# Reshaping a minibinder against a peptidyl-prolyl cis-trans isomerase

The target, a peptidyl-prolyl cis-trans isomerase: MTMTATLHTSKGDIKINLFPDQAPKTVANFAGLAEGTIEWTDPKTREKSSESLYAGTVFHRVIDGFMIQGGDPLGTGTGGPGFKFADEFHPELSFDRPYLLAMANSGPSTNGSQFFVTTAATTWLNFKHTIFGEVADQESRDVVDAIGTTKVGPGDRPAEPITINSVTITRD

The starting binder, 70 residues long: MEELRRELERIGREFFKSTGRKAGKESYRELIEILLKLPISPDEASNIAFNFLIGSEEERKRYLEKYRKQ

Predicted complex (target, then binder):
Amino acid sequence: MTMTATLHTSKGDIKINLFPDQAPKTVANFAGLAEGTIEWTDPKTREKSSESLYAGTVFHRVIDGFMIQGGDPLGTGTGGPGFKFADEFHPELSFDRPYLLAMANSGPSTNGSQFFVTTAATTWLNFKHTIFGEVADQESRDVVDAIGTTKVGPGDRPAEPITINSVTITRD
Amino acid sequence: MEELRRELERIGREFFKSTGRKAGKESYRELIEILLKLPISPDEASNIAFNFLIGSEEERKRYLEKYRKQ
Repeated sequence: MTMTATLHTSKGDIKINLFPDQAPKTVANFAGLAEGTIEWTDPKTREKSSESLYAGTVFHRVIDGFMIQGGDPLGTGTGGPGFKFADEFHPELSFDRPYLLAMANSGPSTNGSQFFVTTAATTWLNFKHTIFGEVADQESRDVVDAIGTTKVGPGDRPAEPITINSVTITRD
Repeated sequence: MEELRRELERIGREFFKSTGRKAGKESYRELIEILLKLPISPDEASNIAFNFLIGSEEERKRYLEKYRKQ
């Protein structure tokens, strides 16, 4: 199975090849939250939602030379979908190159909805963050870089919001 | 203990090299010494270290204050 995510952002589209064979649960959760096929708890309202979690969220933390981070329904870095799931490390996946998609977390097996896309090799994250995709083409890498070099304020928050308007999942 | 110290030092070295940042270098050295004394797993220590490094100046101060008292 081939799965691709397209993040339709205010800076352009980012097409990502997902790794459903290497990180099946992580990919399923990401795609389900993106498509609204997984129920989650909205931290703003504390009510269950089946809306797309990622639509309208922002890249709330951007560190030039490292990564861009988003996927928090609160937009602050403190939120998530109201559930956590296990890490899915694969021995052949390493942060040995930039433009990898990985889960943010607050420790072992605390994956929720937040994710990051790297802009540098970050091998010190190996086996600490689940890698579940990679940016598919140069046009998308250029968009990631445009986000990754944006002006930031306190907490590495982009000075002007960069939004994920929607996420499209393509299955072949 | 020495393996964890090396890992925490590598994490900081790679982060500062990759980002070009200088803020937090001195306080990160202090954090390493604190983490090595805590009864926590290497994975927990690494996560605290990572969250410290990506934090703001104010957040880094809060981390130091929090863990100095443990």

The site includes the target's R61, I63 and F66 on strands, W124 and L125 in a helix, and G107 and K128 in loops. The binder meets it mainly with helices 1 and 3.

All structures and binding changes here are computed predictions, not measurements. Each trial alters the incumbent, the best design so far, and every replacement is in the binder.

## The faces of helices 1 and 3

What does E14H do, where the helix 1 glutamate lies against the target's W124? It comes out behind in the prediction, and no reliable bound arrangement emerges. A stiff histidine ring may follow the tryptophan's surface less well than flexible glutamate.

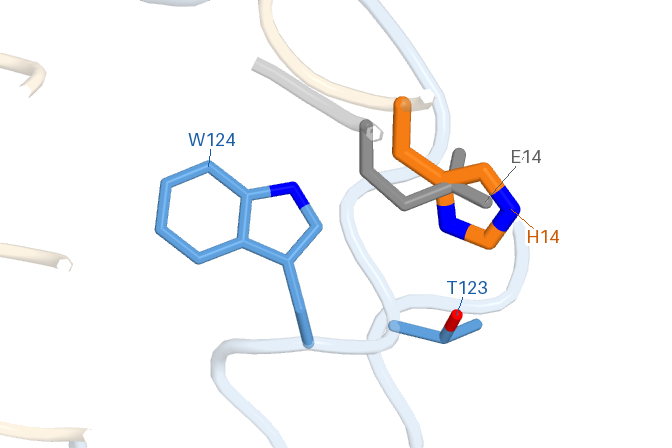
E14H beside the target's T123 and W124, with the old side chain gray, the new one orange and target residues blue. These views use one predicted model apiece and draw its polar contacts as dashes; the text goes by what most predictions agree on, which may be fewer bonds.

How does S18I+N47H fare? S18, in helix 1, hydrogen-bonds to the target's G65 backbone, and N47, in helix 3, touches its G107. The pair comes out ahead in the prediction and becomes the incumbent. I18 rests on the target's F66 and W124, while H47 reaches G107, P108 and K128 and hydrogen-bonds to the K128 backbone. Either the nonpolar packing or the histidine's wider reach could be responsible.

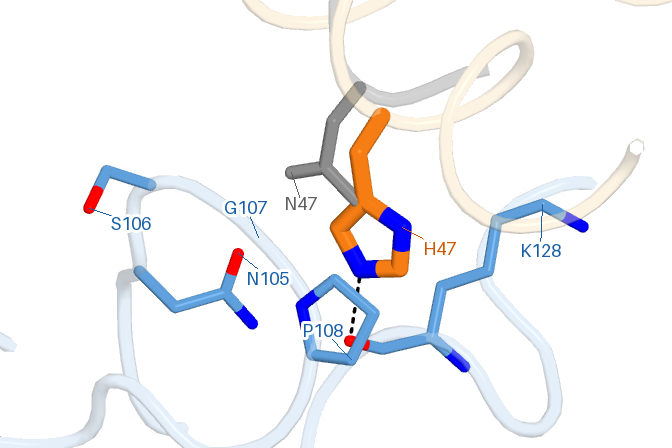
N47H with the target's N105, G107, P108 and K128.

What happens with F15L+F50Y? In the incumbent, F15 of helix 1 contacts the target's F66, and F50 of helix 3 contacts F66, L125 and H129. The prediction puts this variant far behind, without a dependable placement. Leucine may leave a gap, or tyrosine's hydroxyl may crowd its neighbours; the trial cannot tell which.

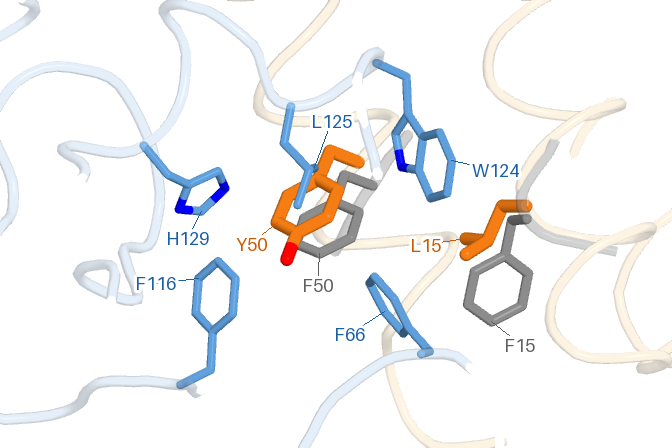
F15L+F50Y among the target's F66, W124, L125 and H129.

## The loop after helix 3 and the patch around the target's F66

And S56V, at a loop serine that only grazes the target's G155? It comes out far behind, and the predicted complex is uncertain. So slight a contact does not explain this, though branched valine might disturb the loop's shape.

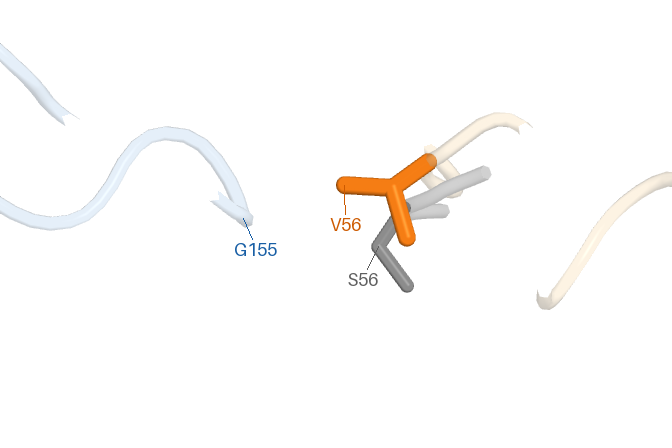
S56V near the target's G155.

Where does I18Y+G55D lead? I18 sits on the target's F66 and W124, and the loop residue G55 brushes its R61. This pair lands far behind in the prediction, with no trustworthy binding position. Tyrosine adds bulk and aspartate restricts a flexible backbone, so either could be at fault.

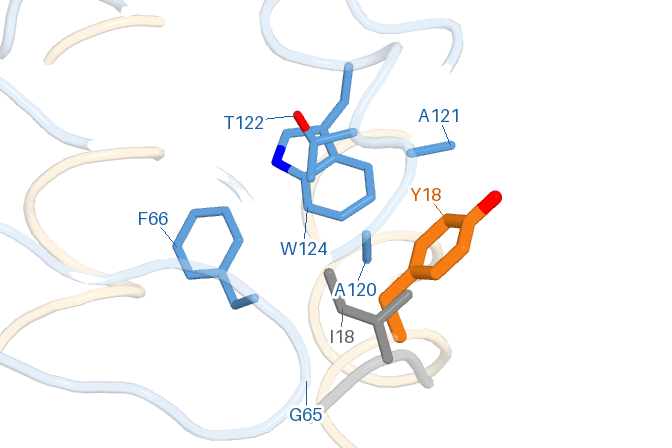
I18Y with the target's G65, F66, A120 and W124.

What about I18Y alone, at that same contact with F66 and W124? It too comes out far behind, again with no settled complex predicted. Tyrosine is enough to cause a large loss, probably because its ring is too big for the space. The effect of G55D remains unknown.

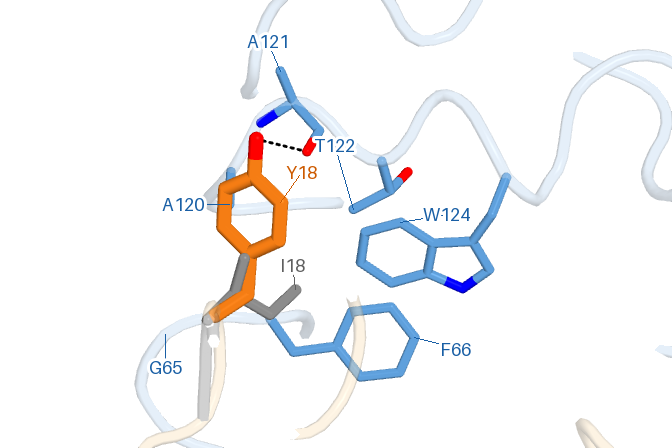
I18Y on its own, beside the target's F66, A121 and W124.

How does T19W compare, where the helix 1 threonine leans on the target's I63? Far behind is the predicted result, and the binder's placement is unreliable. Tryptophan may need more room than this spot offers.

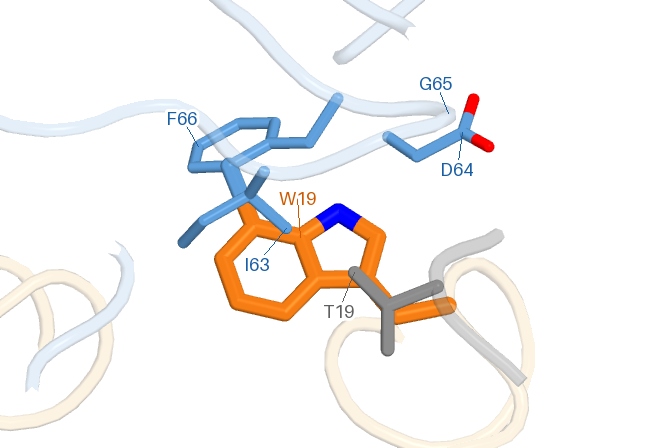
T19W by the target's I63, D64, G65 and F66.

What follows from F15D+F50L, when both phenylalanines touch the target's F66 and F50 also meets L125 and H129? The variant comes out far behind in the prediction and has no credible docked position. Burying aspartate's charge against F66 would plausibly be costly, but leucine's share cannot be separated.

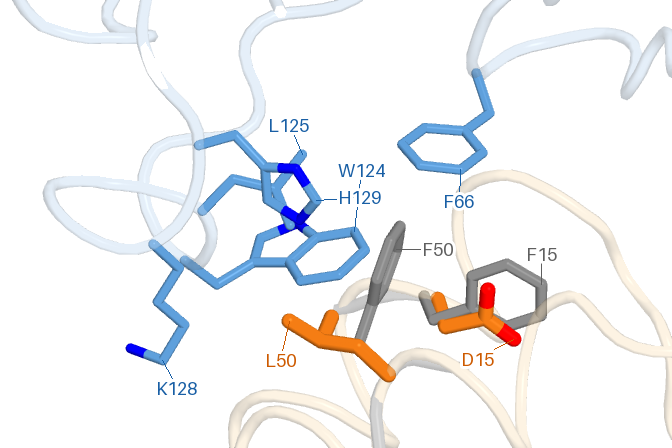
F15D+F50L laid onto the earlier design's pose, with the target's F66, W124, L125 and H129.

## Helix 3 at position 42

Does P42E matter, given that this proline has no lasting contact with the target? It comes out about level in the prediction and is not carried forward. Glutamate makes no consistent contact either, which probably explains the indifference.

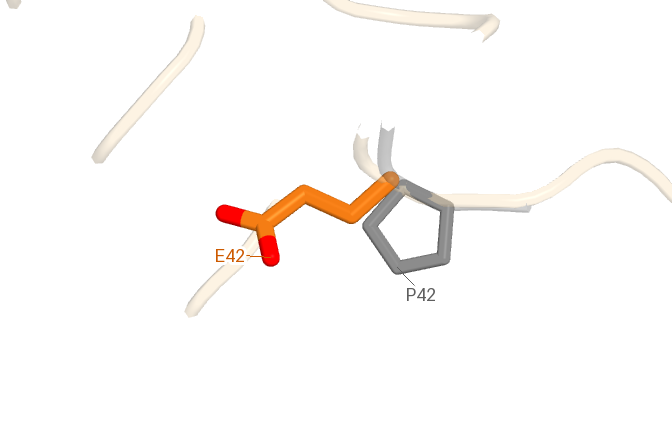
P42E, with no target residue close enough to be drawn.

## Helix 1 against the target's F66 and W124

What does I18V make of the isoleucine's contact with the target's F66 and W124? The prediction is roughly a tie, so I18 stays. Valine keeps those contacts and adds A120, while the binder's T19 now touches F66. A slightly smaller branched, nonpolar side chain seems to serve equally well.

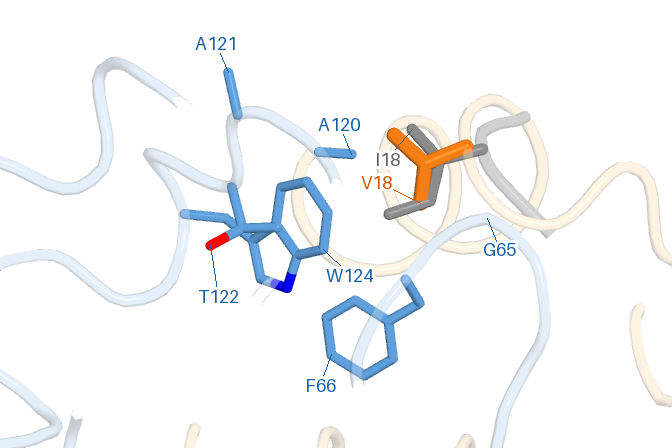
I18V with the target's F66, A120 and W124.

How about F15I, replacing the ring that lies on the target's F66? It comes out far behind in the prediction, which offers no firm placement. Since isoleucine is also nonpolar, phenylalanine's size or flat aromatic shape probably matters. That would also fit the losses in the variants carrying leucine or aspartate here.

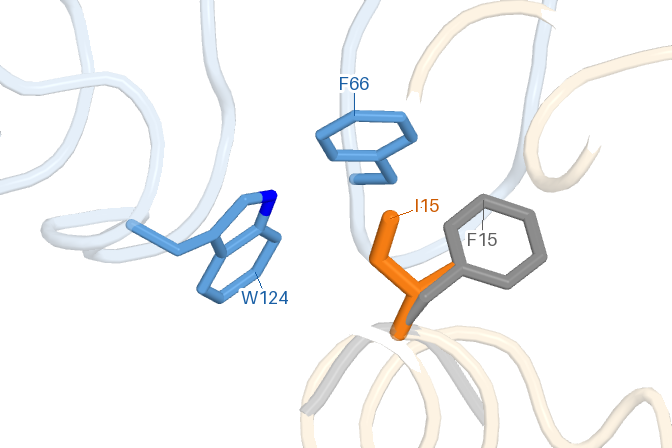
F15I facing the target's F66 and W124.

How does I18H+H47N perform? I18 covers the target's F66 and W124, while H47 touches G107, P108 and K128 and bonds to the K128 backbone. The prediction leaves the pair far behind. H18 meets A120 and W124 and hydrogen-bonds to the A121 backbone but loses F66, which the binder's I54 now touches. N47 retains only G107. Lost packing at either position could account for the drop.

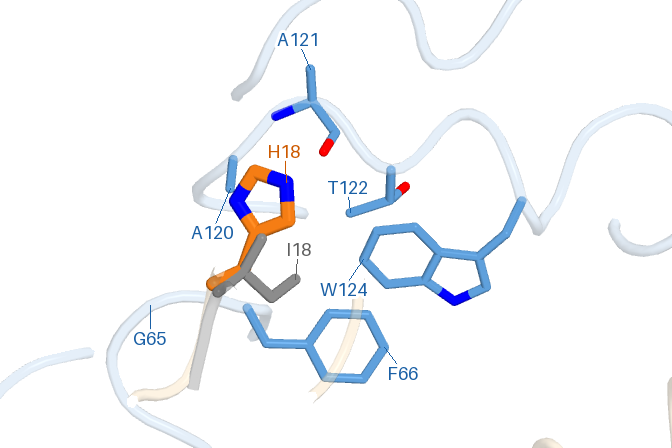
I18H among the target's F66, A120, A121 and W124.

What of I18N, changing only the residue on the target's F66 and W124? This comes out far behind in the prediction. Asparagine leaves both rings, touching A120 and hydrogen-bonding to the A121 backbone. Elsewhere, the binder's H47 swaps its bond to the K128 backbone for one to N105, and I54 gains the target's F66. The binder's R21 and F50 lose the target's I63 and H129, respectively. A new hydrogen bond apparently cannot repay the lost nonpolar packing.

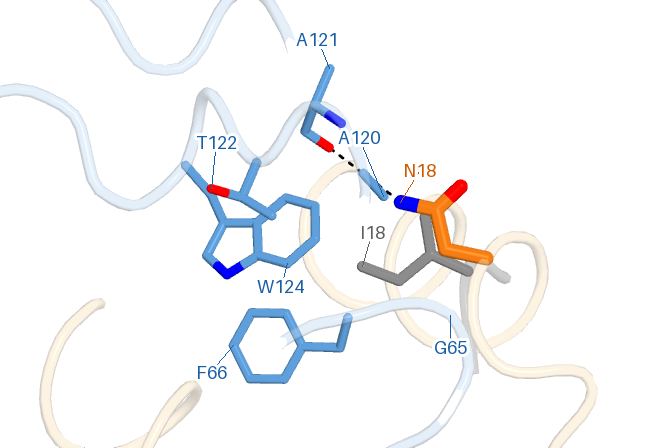
I18N beside the target's F66, A120, A121 and W124.

## Helix 3 and its surroundings

What does F50I bring, where the ring contacts the target's F66, L125 and H129? It comes out ahead in the prediction and takes over as the incumbent. I50 nestles against W124, L125 and K128. The binder's I54 shifts from the target's R61 and I63 to F66, and the binder's D43 replaces E7 in the salt bridge with K128. The smaller, branched side chain may let helix 3 settle more comfortably.

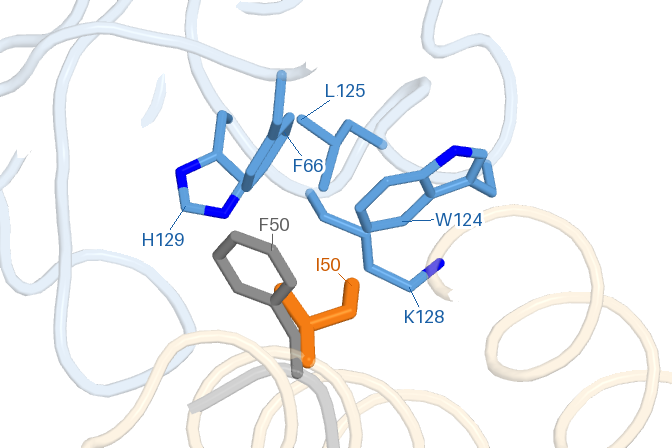
F50I with the target's F66, W124, L125, K128 and H129.

Where does G55S+Y63L stand? The loop's G55 only skims the target's R61, and the binder's Y63, in helix 4, has no regular target contact. Together they come out ahead in the prediction, giving a new incumbent. Neither new side chain holds a steady target contact. The binder's E7 regains K128 from D43, and I54 returns to the target's R61 and I63. The binder's R21 leaves the target's I63, and its E59 loses a salt bridge to R61. These contacts do not clearly explain the gain, which may be indirect and could come from either replacement.

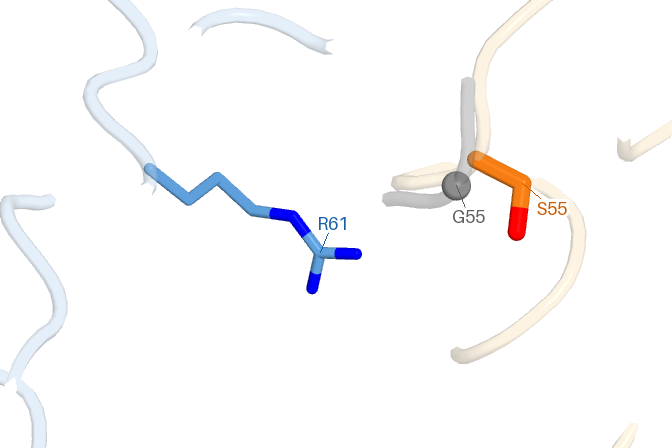
G55S near the target's R61.

What happens with I11F+I50D, where I11 of helix 1 touches the target's W124 and I50 touches W124, L125 and K128? The pair comes out far behind in the prediction. F11 contacts W124 and K128. D50 hydrogen-bonds to W124 and H129 and still touches K128, but loses L125. The binder's E7 loses its salt bridge, and I54 trades its packing on the target's R61 and I63 for a backbone hydrogen bond to R61. A buried charge is a plausible cause, although the bulkier F11 may contribute.

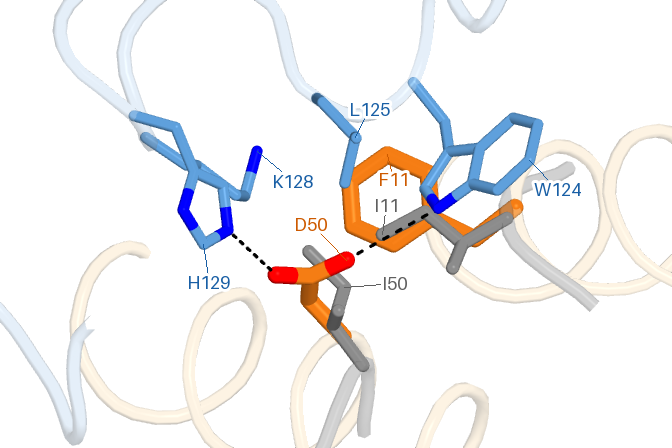
I11F+I50D with the target's W124, L125, K128 and H129.

## What this target wants from a binder

The best design carries S18I+N47H+F50I+G55S+Y63L. It comes out far ahead of the start in the prediction, with a confidently modelled interface.

Its sequence: MEELRRELERIGREFFKITGRKAGKESYRELIEILLKLPISPDEASHIAINFLISSEEERKRLLEKYRKQ

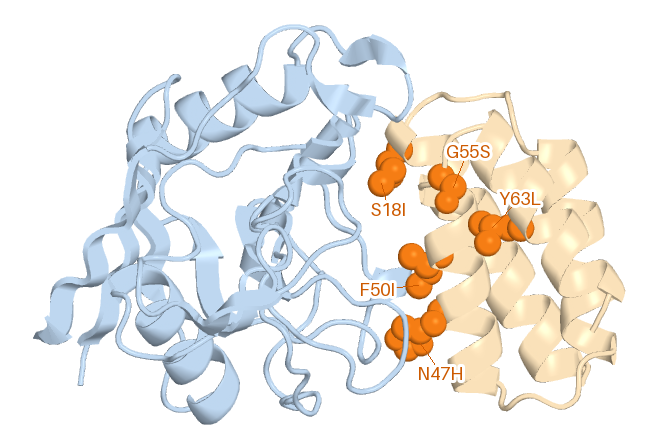
The whole final complex, with the target pale blue, the binder pale orange and side chains that differ from the start as orange spheres.

The predictions favor close nonpolar packing on the target's F66, W124 and L125. On the binder, that means phenylalanine at 15, isoleucine or valine at 18, and isoleucine at 50. I11 and E14 also lie against W124, while T19 and I54 cover the target's I63.

Polar contacts surround this core. The binder's E7 pairs with the target's K128, R21 pairs with D156, and R10 hydrogen-bonds to T123. H47 packs on the target's G107 and P108 and bonds to the K128 backbone. H47, S55 and L63 each arrived with a partner, so their individual value is unresolved.

The predictions disfavor tyrosine or asparagine at 18, isoleucine at 15, tryptophan at 19, histidine at 14 and valine at 56. Aspartate at 15 or 50 also looks risky, though each was tried only in a pair. At this core, they favor a well-fitted nonpolar side chain over extra bulk or an extra hydrogen bond.